User: The target is methionyl-tRNA formyltransferase from Bacillales.

Target sequence: MKLVYIGCVESSSRFLQAIYKETDAHIAGIVTKAISHFNSDHVSLEQFATEKKIDWLDYQDKDSMIEWIKERQPDIIYCFGWSHLLSSDVLDIPKWGIVGYHPALLPANRGRHPIIWALALGLKKTGSTFFYLTKEADAGDILNQRIIQIEHDEDARSLYNKILKAGEEQVVEMTKQFIDARIEATPQDHLKANYWRKRTKRDGEIDWRMSTKAIIQLIRALTKPYVGAHAVYKGADSIIWKAEVSTLNPDHYTNYEPGKVIDANKNTFTVKTGDGLVVIQEHEWSELPKIGEYL

Starting minibinder: SFTKEEIKAILERNGIDSEPYYIDGDDINIDVSDINTESDLEELIDYLEDDAEKYSPKEEDRDIREQNERDRRAAEELRALLNR

Computed backbone of the complex, before any changes:
Amino acid sequence: MKLVYIGCVESSSRFLQAIYKETDAHIAGIVTKAISHFNSDHVSLEQFATEKKIDWLDYQDKDSMIEWIKERQPDIIYCFGWSHLLSSDVLDIPKWGIVGYHPALLPANRGRHPIIWALALGLKKTGSTFFYLTKEADAGDILNQRIIQIEHDEDARSLYNKILKAGEEQVVEMTKQFIDARIEATPQDHLKANYWRKRTKRDGEIDWRMSTKAIIQLIRALTKPYVGAHAVYKGADSIIWKAEVSTLNPDHYTNYEPGKVIDANKNTFTVKTGDGLVVIQEHEWSELPKIGEYL
Amino acid sequence: SFTKEEIKAILERNGIDSEPYYIDGDDINIDVSDINTESDLEELIDYLEDDAEKYSPKEEDRDIREQNERDRRAAEELRALLNR
């Protein structure tokens, strides 16, 4: 089986290494970006390709990539963590198709920022899915899928690591199934599909009228390695990295307006929410708010 | 020629973040401080054009349709800036 591999980020590097180490796949070529200013998790595959003596292309434009791939006559293409749209010309090159990756439980939750959305919405589970690329993003037949449980104290870093570990195991299993001609694909039920929109900075803003649980979920969804949830304080966006439910009895504060600062100590403070109290444990606020102040 | 202030203004009026925000997978992070050459600007334009075409929204997916339109408009304005 001749495989051409396309990728330029952390997940694509990890999956490539797993395929090379644990399968007999013939990697006929690697398409990557030697440098990228636009992928914050950029990892060039150049060094891997050079060390393993695999032909590689530093992506320049769609037409040159198409010709380079055609010259290698791949049976299959893997395209993981790639920001450029693959044209219909590329989709038709490999006889076995192109495999993509989406860290959600497809057909549910197609679209953008699936790891962040799963945490922000407080989902109890998500998925890790390999599927065939088609003209419609995230909609092709499923090749390998795992359910990923989301623990009550899960955050962005822990969930990202769980998903990557599952993906590494899945891509090896799937690749062996292709080699052995045992691969099976399952059509998605498109009636069960939904799409998540792209998140922006505004989606990371804390509104103290939210429930305590929702505030904590948002903070966990955007904690490191992401940019952090934030609240507006004195006209500035102030980052919050970690929060928890207060140990104070919320029944004593039922009549307090959301946003009121209840307590402040050293480097922590407590805020009335829509339904309770939240303690802000880790943050980048230049000064603590005062007791009785409104956020 | 172009300035980083001109790029930032185009992105902001089209509702596009001009600071790093995400690190997961196939999405881009835009940091205007990294856009120094015509080649950098061309790459940004190509990403926005591809992003606008990645999801073909149904009628009920208004938010996705509006996001795609903003990306297309930003790409068009940036291309006009590049060709100035």

Model: All structures and binding outcomes here are computed predictions, not measurements.

User: The first candidate is D17->L + Y21->F. Both binder loop residues touch target T200 and K201; D17 also hydrogen-bonds to K201's backbone, and Y21 reaches V227. What happens?

Model: It ranks worse, so the starting design remains the running best. L17 keeps its packing without the hydrogen bond, and F21 loses T200. The missing bond may matter, but the edits cannot be separated.

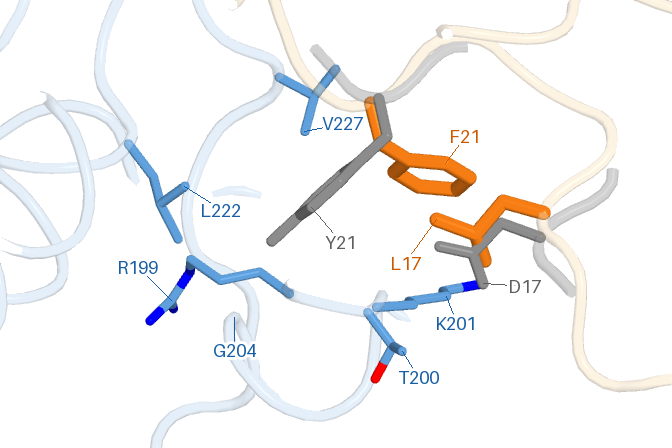
D17->L + Y21->F near target T200, K201 and V227, with old side chains gray, new ones orange and target residues blue. The close-ups each come from a single predicted structure, whose polar contacts are dashed; some don't hold up in repeat predictions, and the text doesn't count them.

User: What about N29->D + P57->K? Both are in loops: N29 pairs backbones with target F38 and hydrogen-bonds to S40, while P57 has no stable contact.

Model: The modelled interface improves, making this the running best. D29 keeps both bonds, K57 reaches target K135, and binder K54 and K58 now meet A137 and E136. That broader footprint may explain the gain, though neither edit is tested alone.

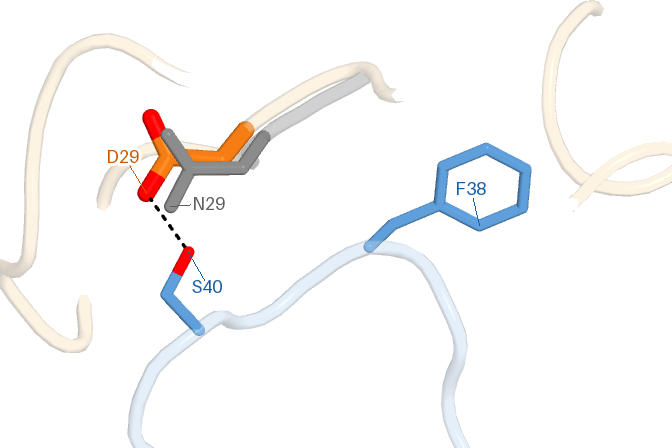
N29->D beside target F38 and S40.

User: Next is D29->E + Y55->D. D29 bonds to target F38 and S40. Y55, in helix 2, lies against target G111, R112, A137, D138 and Y195, hydrogen-bonding to D138 and G111's backbone.

Model: This underperforms badly in silico and is dropped. E29 preserves both bonds. D55 forms a salt bridge with R112 and a hydrogen bond with Y195, but leaves the other three residues. Losing the broad ring is the likelier cause.

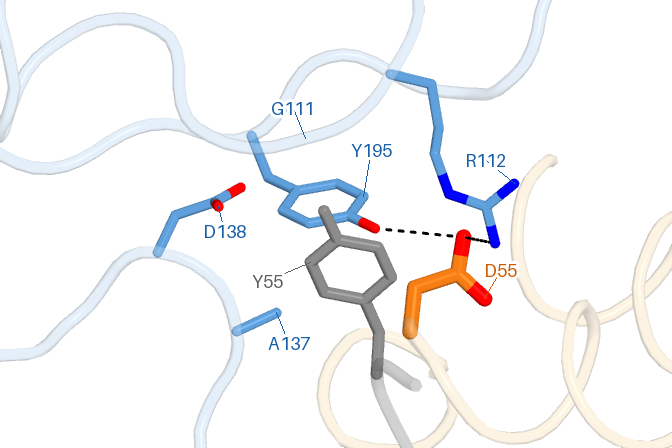
Y55->D among target G111, R112, A137, D138 and Y195.

User: And the loop edits P20->Y + K58->L? P20 only grazes target V227; K58 forms a salt bridge with E136 and touches Y195.

Model: The pair ranks worse and is set aside. Y20 rests against K201 and V227, while L58 retains only Y195. The added packing may not repay the lost salt bridge and weakened contacts at binder D26 and Y47.

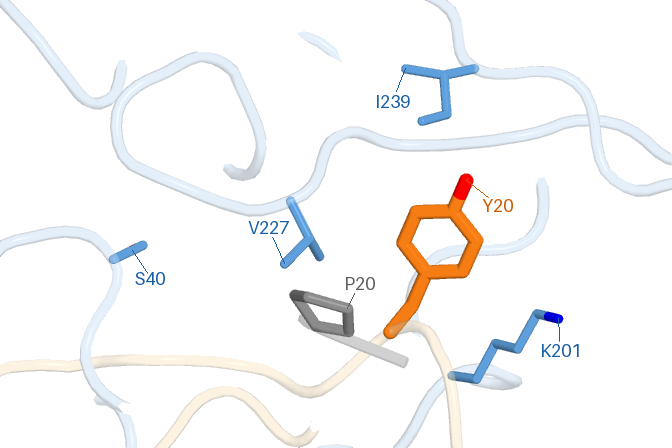
P20->Y near target K201 and V227.

User: How does D29->S + K54->E fare? D29 holds target F38 and S40, and K54, in helix 2, touches A137.

Model: The modelled interface deteriorates, so the running best stands. S29 keeps both bonds, and E54 adds L85 and a salt bridge with R112. However, binder D50 loses its hydrogen bond to H84, and Y55 its packing on D138, which perhaps outweighs the gains.

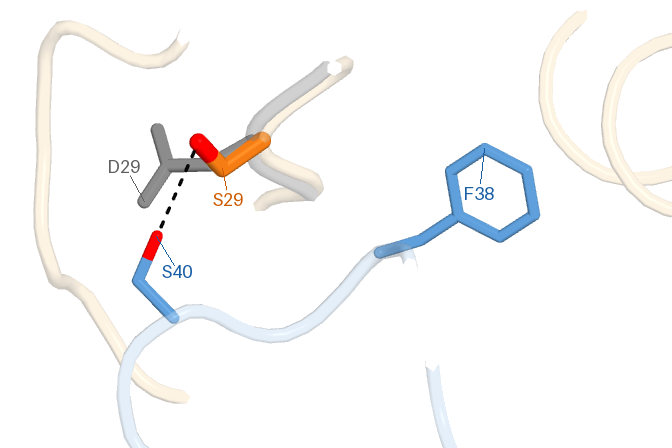
D29->S beside target F38 and S40.

User: What does K54->S do alone, replacing the lysine against target A137?

Model: It ranks worse, and K54 stays. Serine only brushes L85, K135 and A137, and binder Y55 again loses packing on D138. Lysine may help seat the neighbouring ring, which would fit both replacements.

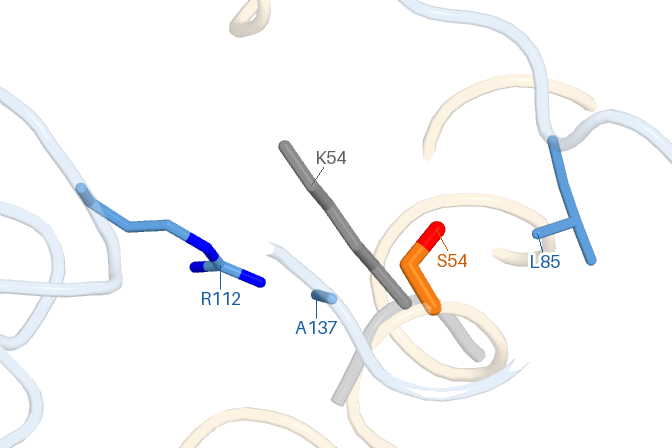
K54->S near target L85, R112 and A137.

User: Consider I23->G + Y55->R. Loop residue I23 touches target S40, D41, P225 and Y226, with a backbone hydrogen bond to Y226. Y55 occupies its site between G111, D138 and Y195.

Model: The modelled interface deteriorates sharply, and neither edit is kept. G23 skims S40 and D41, and R55 finds no lasting contact. Binder D51 also loses its backbone bond to R112. Vacating the tyrosine site is a plausible cause, though glycine could contribute.

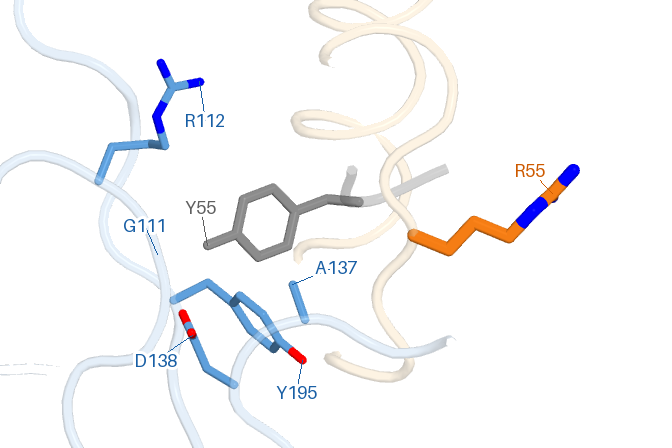
Y55->R among target G111, R112, A137, D138 and Y195.

User: What about Y21->Q? This loop tyrosine now contacts target R199, T200, K201, L222 and V227.

Model: It outperforms the running best in silico and replaces it. Q21 touches only K201, while elsewhere binder Y47 gains a hydrogen bond to H84. The contacts do not really explain the gain, but a ring appears unnecessary at 21.

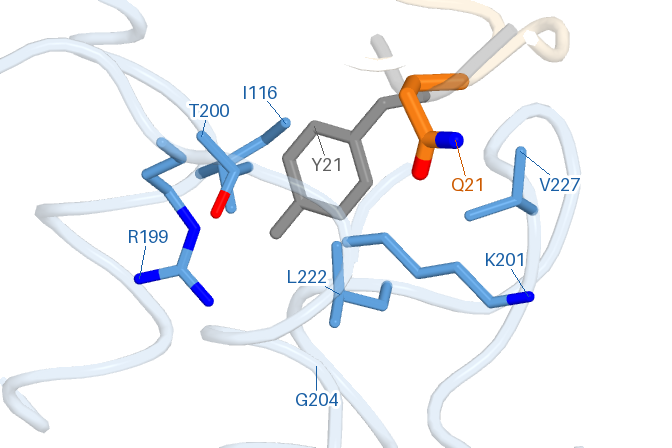
Y21->Q near target R199, T200, K201, L222 and V227.

User: Now Y55->L alone. The tyrosine contacts target G111, R112, A137, D138 and Y195, and hydrogen-bonds to D138.

Model: This ranks far worse, so Y55 stays. Leucine makes only a glancing contact with A137, and binder D51 loses its backbone bond to R112. This single edit isolates the position's importance: hydrophobicity alone seems no substitute for tyrosine's flat ring, reach and hydroxyl.

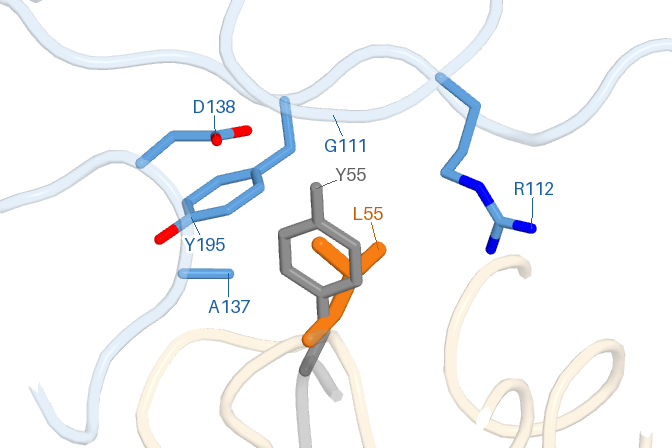
Y55->L among target G111, R112, A137, D138 and Y195.

User: How about I23->G + Y47->L? I23 now only grazes target S40, D41 and Y226. Y47, in helix 2, packs against F38, S83 and H84 and hydrogen-bonds to K33 and H84.

Model: The modelled interface improves, and both edits join the running best. L47 keeps all three packing partners without the hydrogen bonds. G23 remains marginal, while binder Y22 gains a bond to G204's backbone. Leucine may suffice for this patch, and glycine may let the loop settle, but the credit cannot be divided.

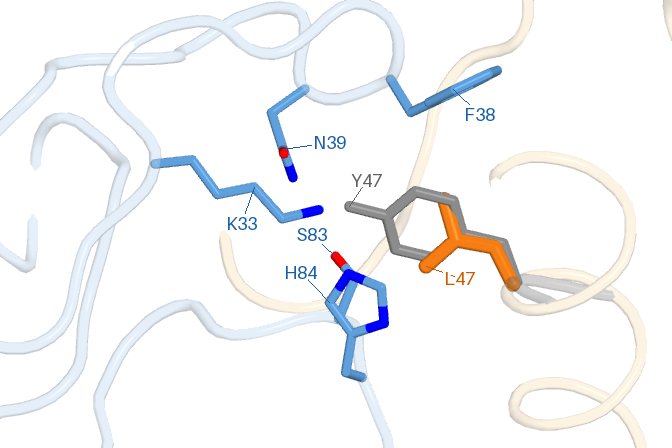
Y47->L near target K33, F38, S83 and H84.

User: Next comes L44->I + Y55->R. L44, in helix 2, leans on target F38, and Y55 has its five partners, bonding to G111 and D138.

Model: It underperforms by a wide margin in silico and is discarded. I44 still meets F38, but R55 touches only R112, placing two positive charges together. Repulsion and the lost ring probably dominate, consistent with the other replacements of Y55.

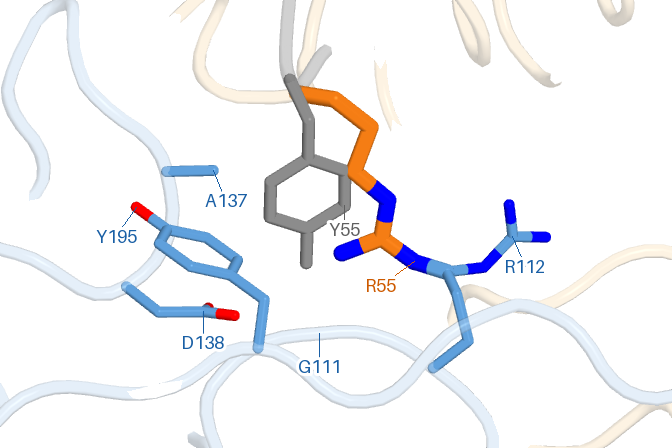
Y55->R beside target R112, with G111, A137, D138 and Y195.

User: And D63->G? This helix 3 residue makes only faint contact with target R197.

Model: The ranking is essentially unchanged, and the running best keeps D63. Glycine has no stable target contact, while binder Q67 gains a hydrogen bond to K198's backbone. The aspartate seems to contribute little.

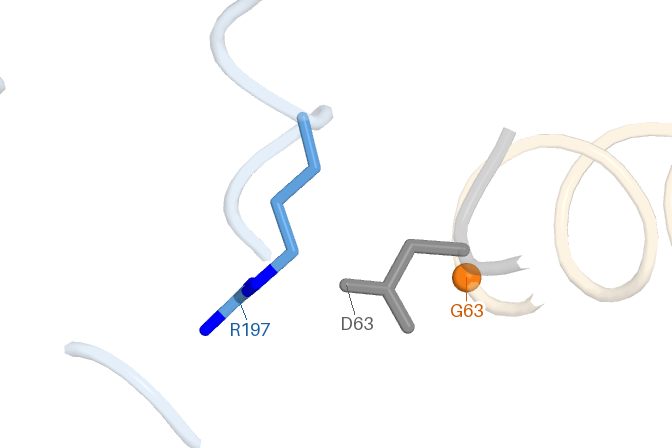
D63->G near target R197.

User: What happens with L44->F + L47->W? Both leucines rest on target F38, and L47 also meets S83 and H84.

Model: The pair ranks much worse and is dropped. F44 still contacts F38, but W47 retains only S83, and binder D17, Q21 and G25 lose contacts too. Two larger rings may crowd the patch and shift the binder, though either could be responsible.

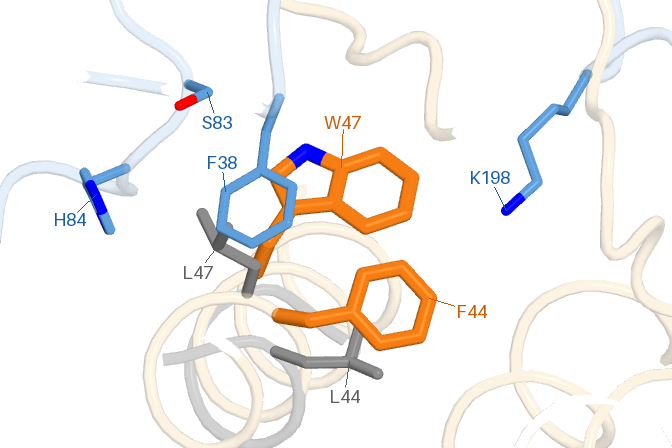
L44->F + L47->W near target F38, S83 and H84.

User: What about L44->M, again at the leucine against target F38?

Model: The modelled interface holds about level, so L44 stays. Methionine makes the same contact, suggesting that a flexible hydrophobic chain of similar size serves equally well.

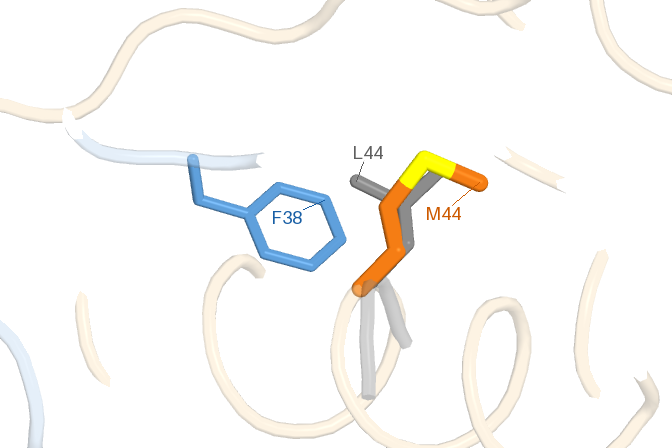
L44->M against target F38.

User: Which design is best overall?

Model: The one carrying Y21->Q + I23->G + N29->D + Y47->L + P57->K. It ranks far better than the start, with a confidently predicted interface.

Final sequence: SFTKEEIKAILERNGIDSEPQYGDGDDIDIDVSDINTESDLEELIDLLEDDAEKYSKKEEDRDIREQNERDRRAAEELRALLNR

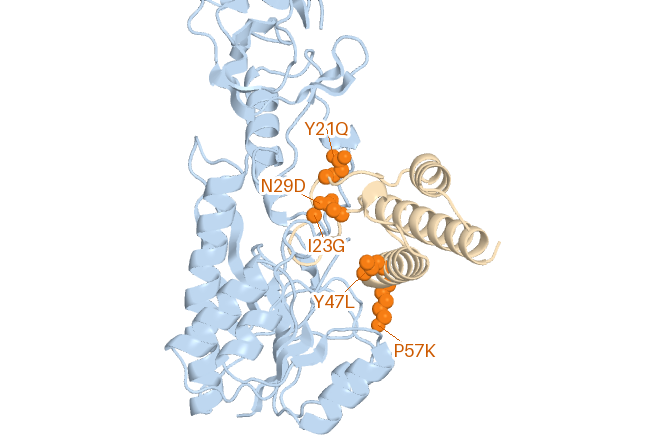
The final complex, with the target pale blue, the binder pale orange and side chains that differ from the start as orange spheres.

User: What does this target want from a binder?

Model: Above all, the predictions favor tyrosine at binder position 55, lying among target G111, R112, A137, D138 and Y195. Beside it they favor lysine at 54, and possibly at 57 and 58, facing target K135 and E136.

Around target F38 they favor moderately sized hydrophobic side chains: leucine or methionine at 44 and leucine at 47, alongside I28 and I35. In the binder's loop, glutamine outranks tyrosine at 21, glycine is accommodated at 23, and D29 bonds to target F38 and S40, as every residue tried there does.

Binder acids also meet the target's positive charges: D27 with R112, E43 with K33, D50 with K62, D51 with R112 and K198, and D71 with K198. Binder Y22 nestles against H113, I116 and R199. These positions are never edited, so their importance is inferred from contacts alone.

The predictions argue against replacing Y55, shortening K54 to serine, or putting large rings at both 44 and 47. Nor is a new salt bridge enough: both candidates that add one to R112 disturb other contacts and rank worse.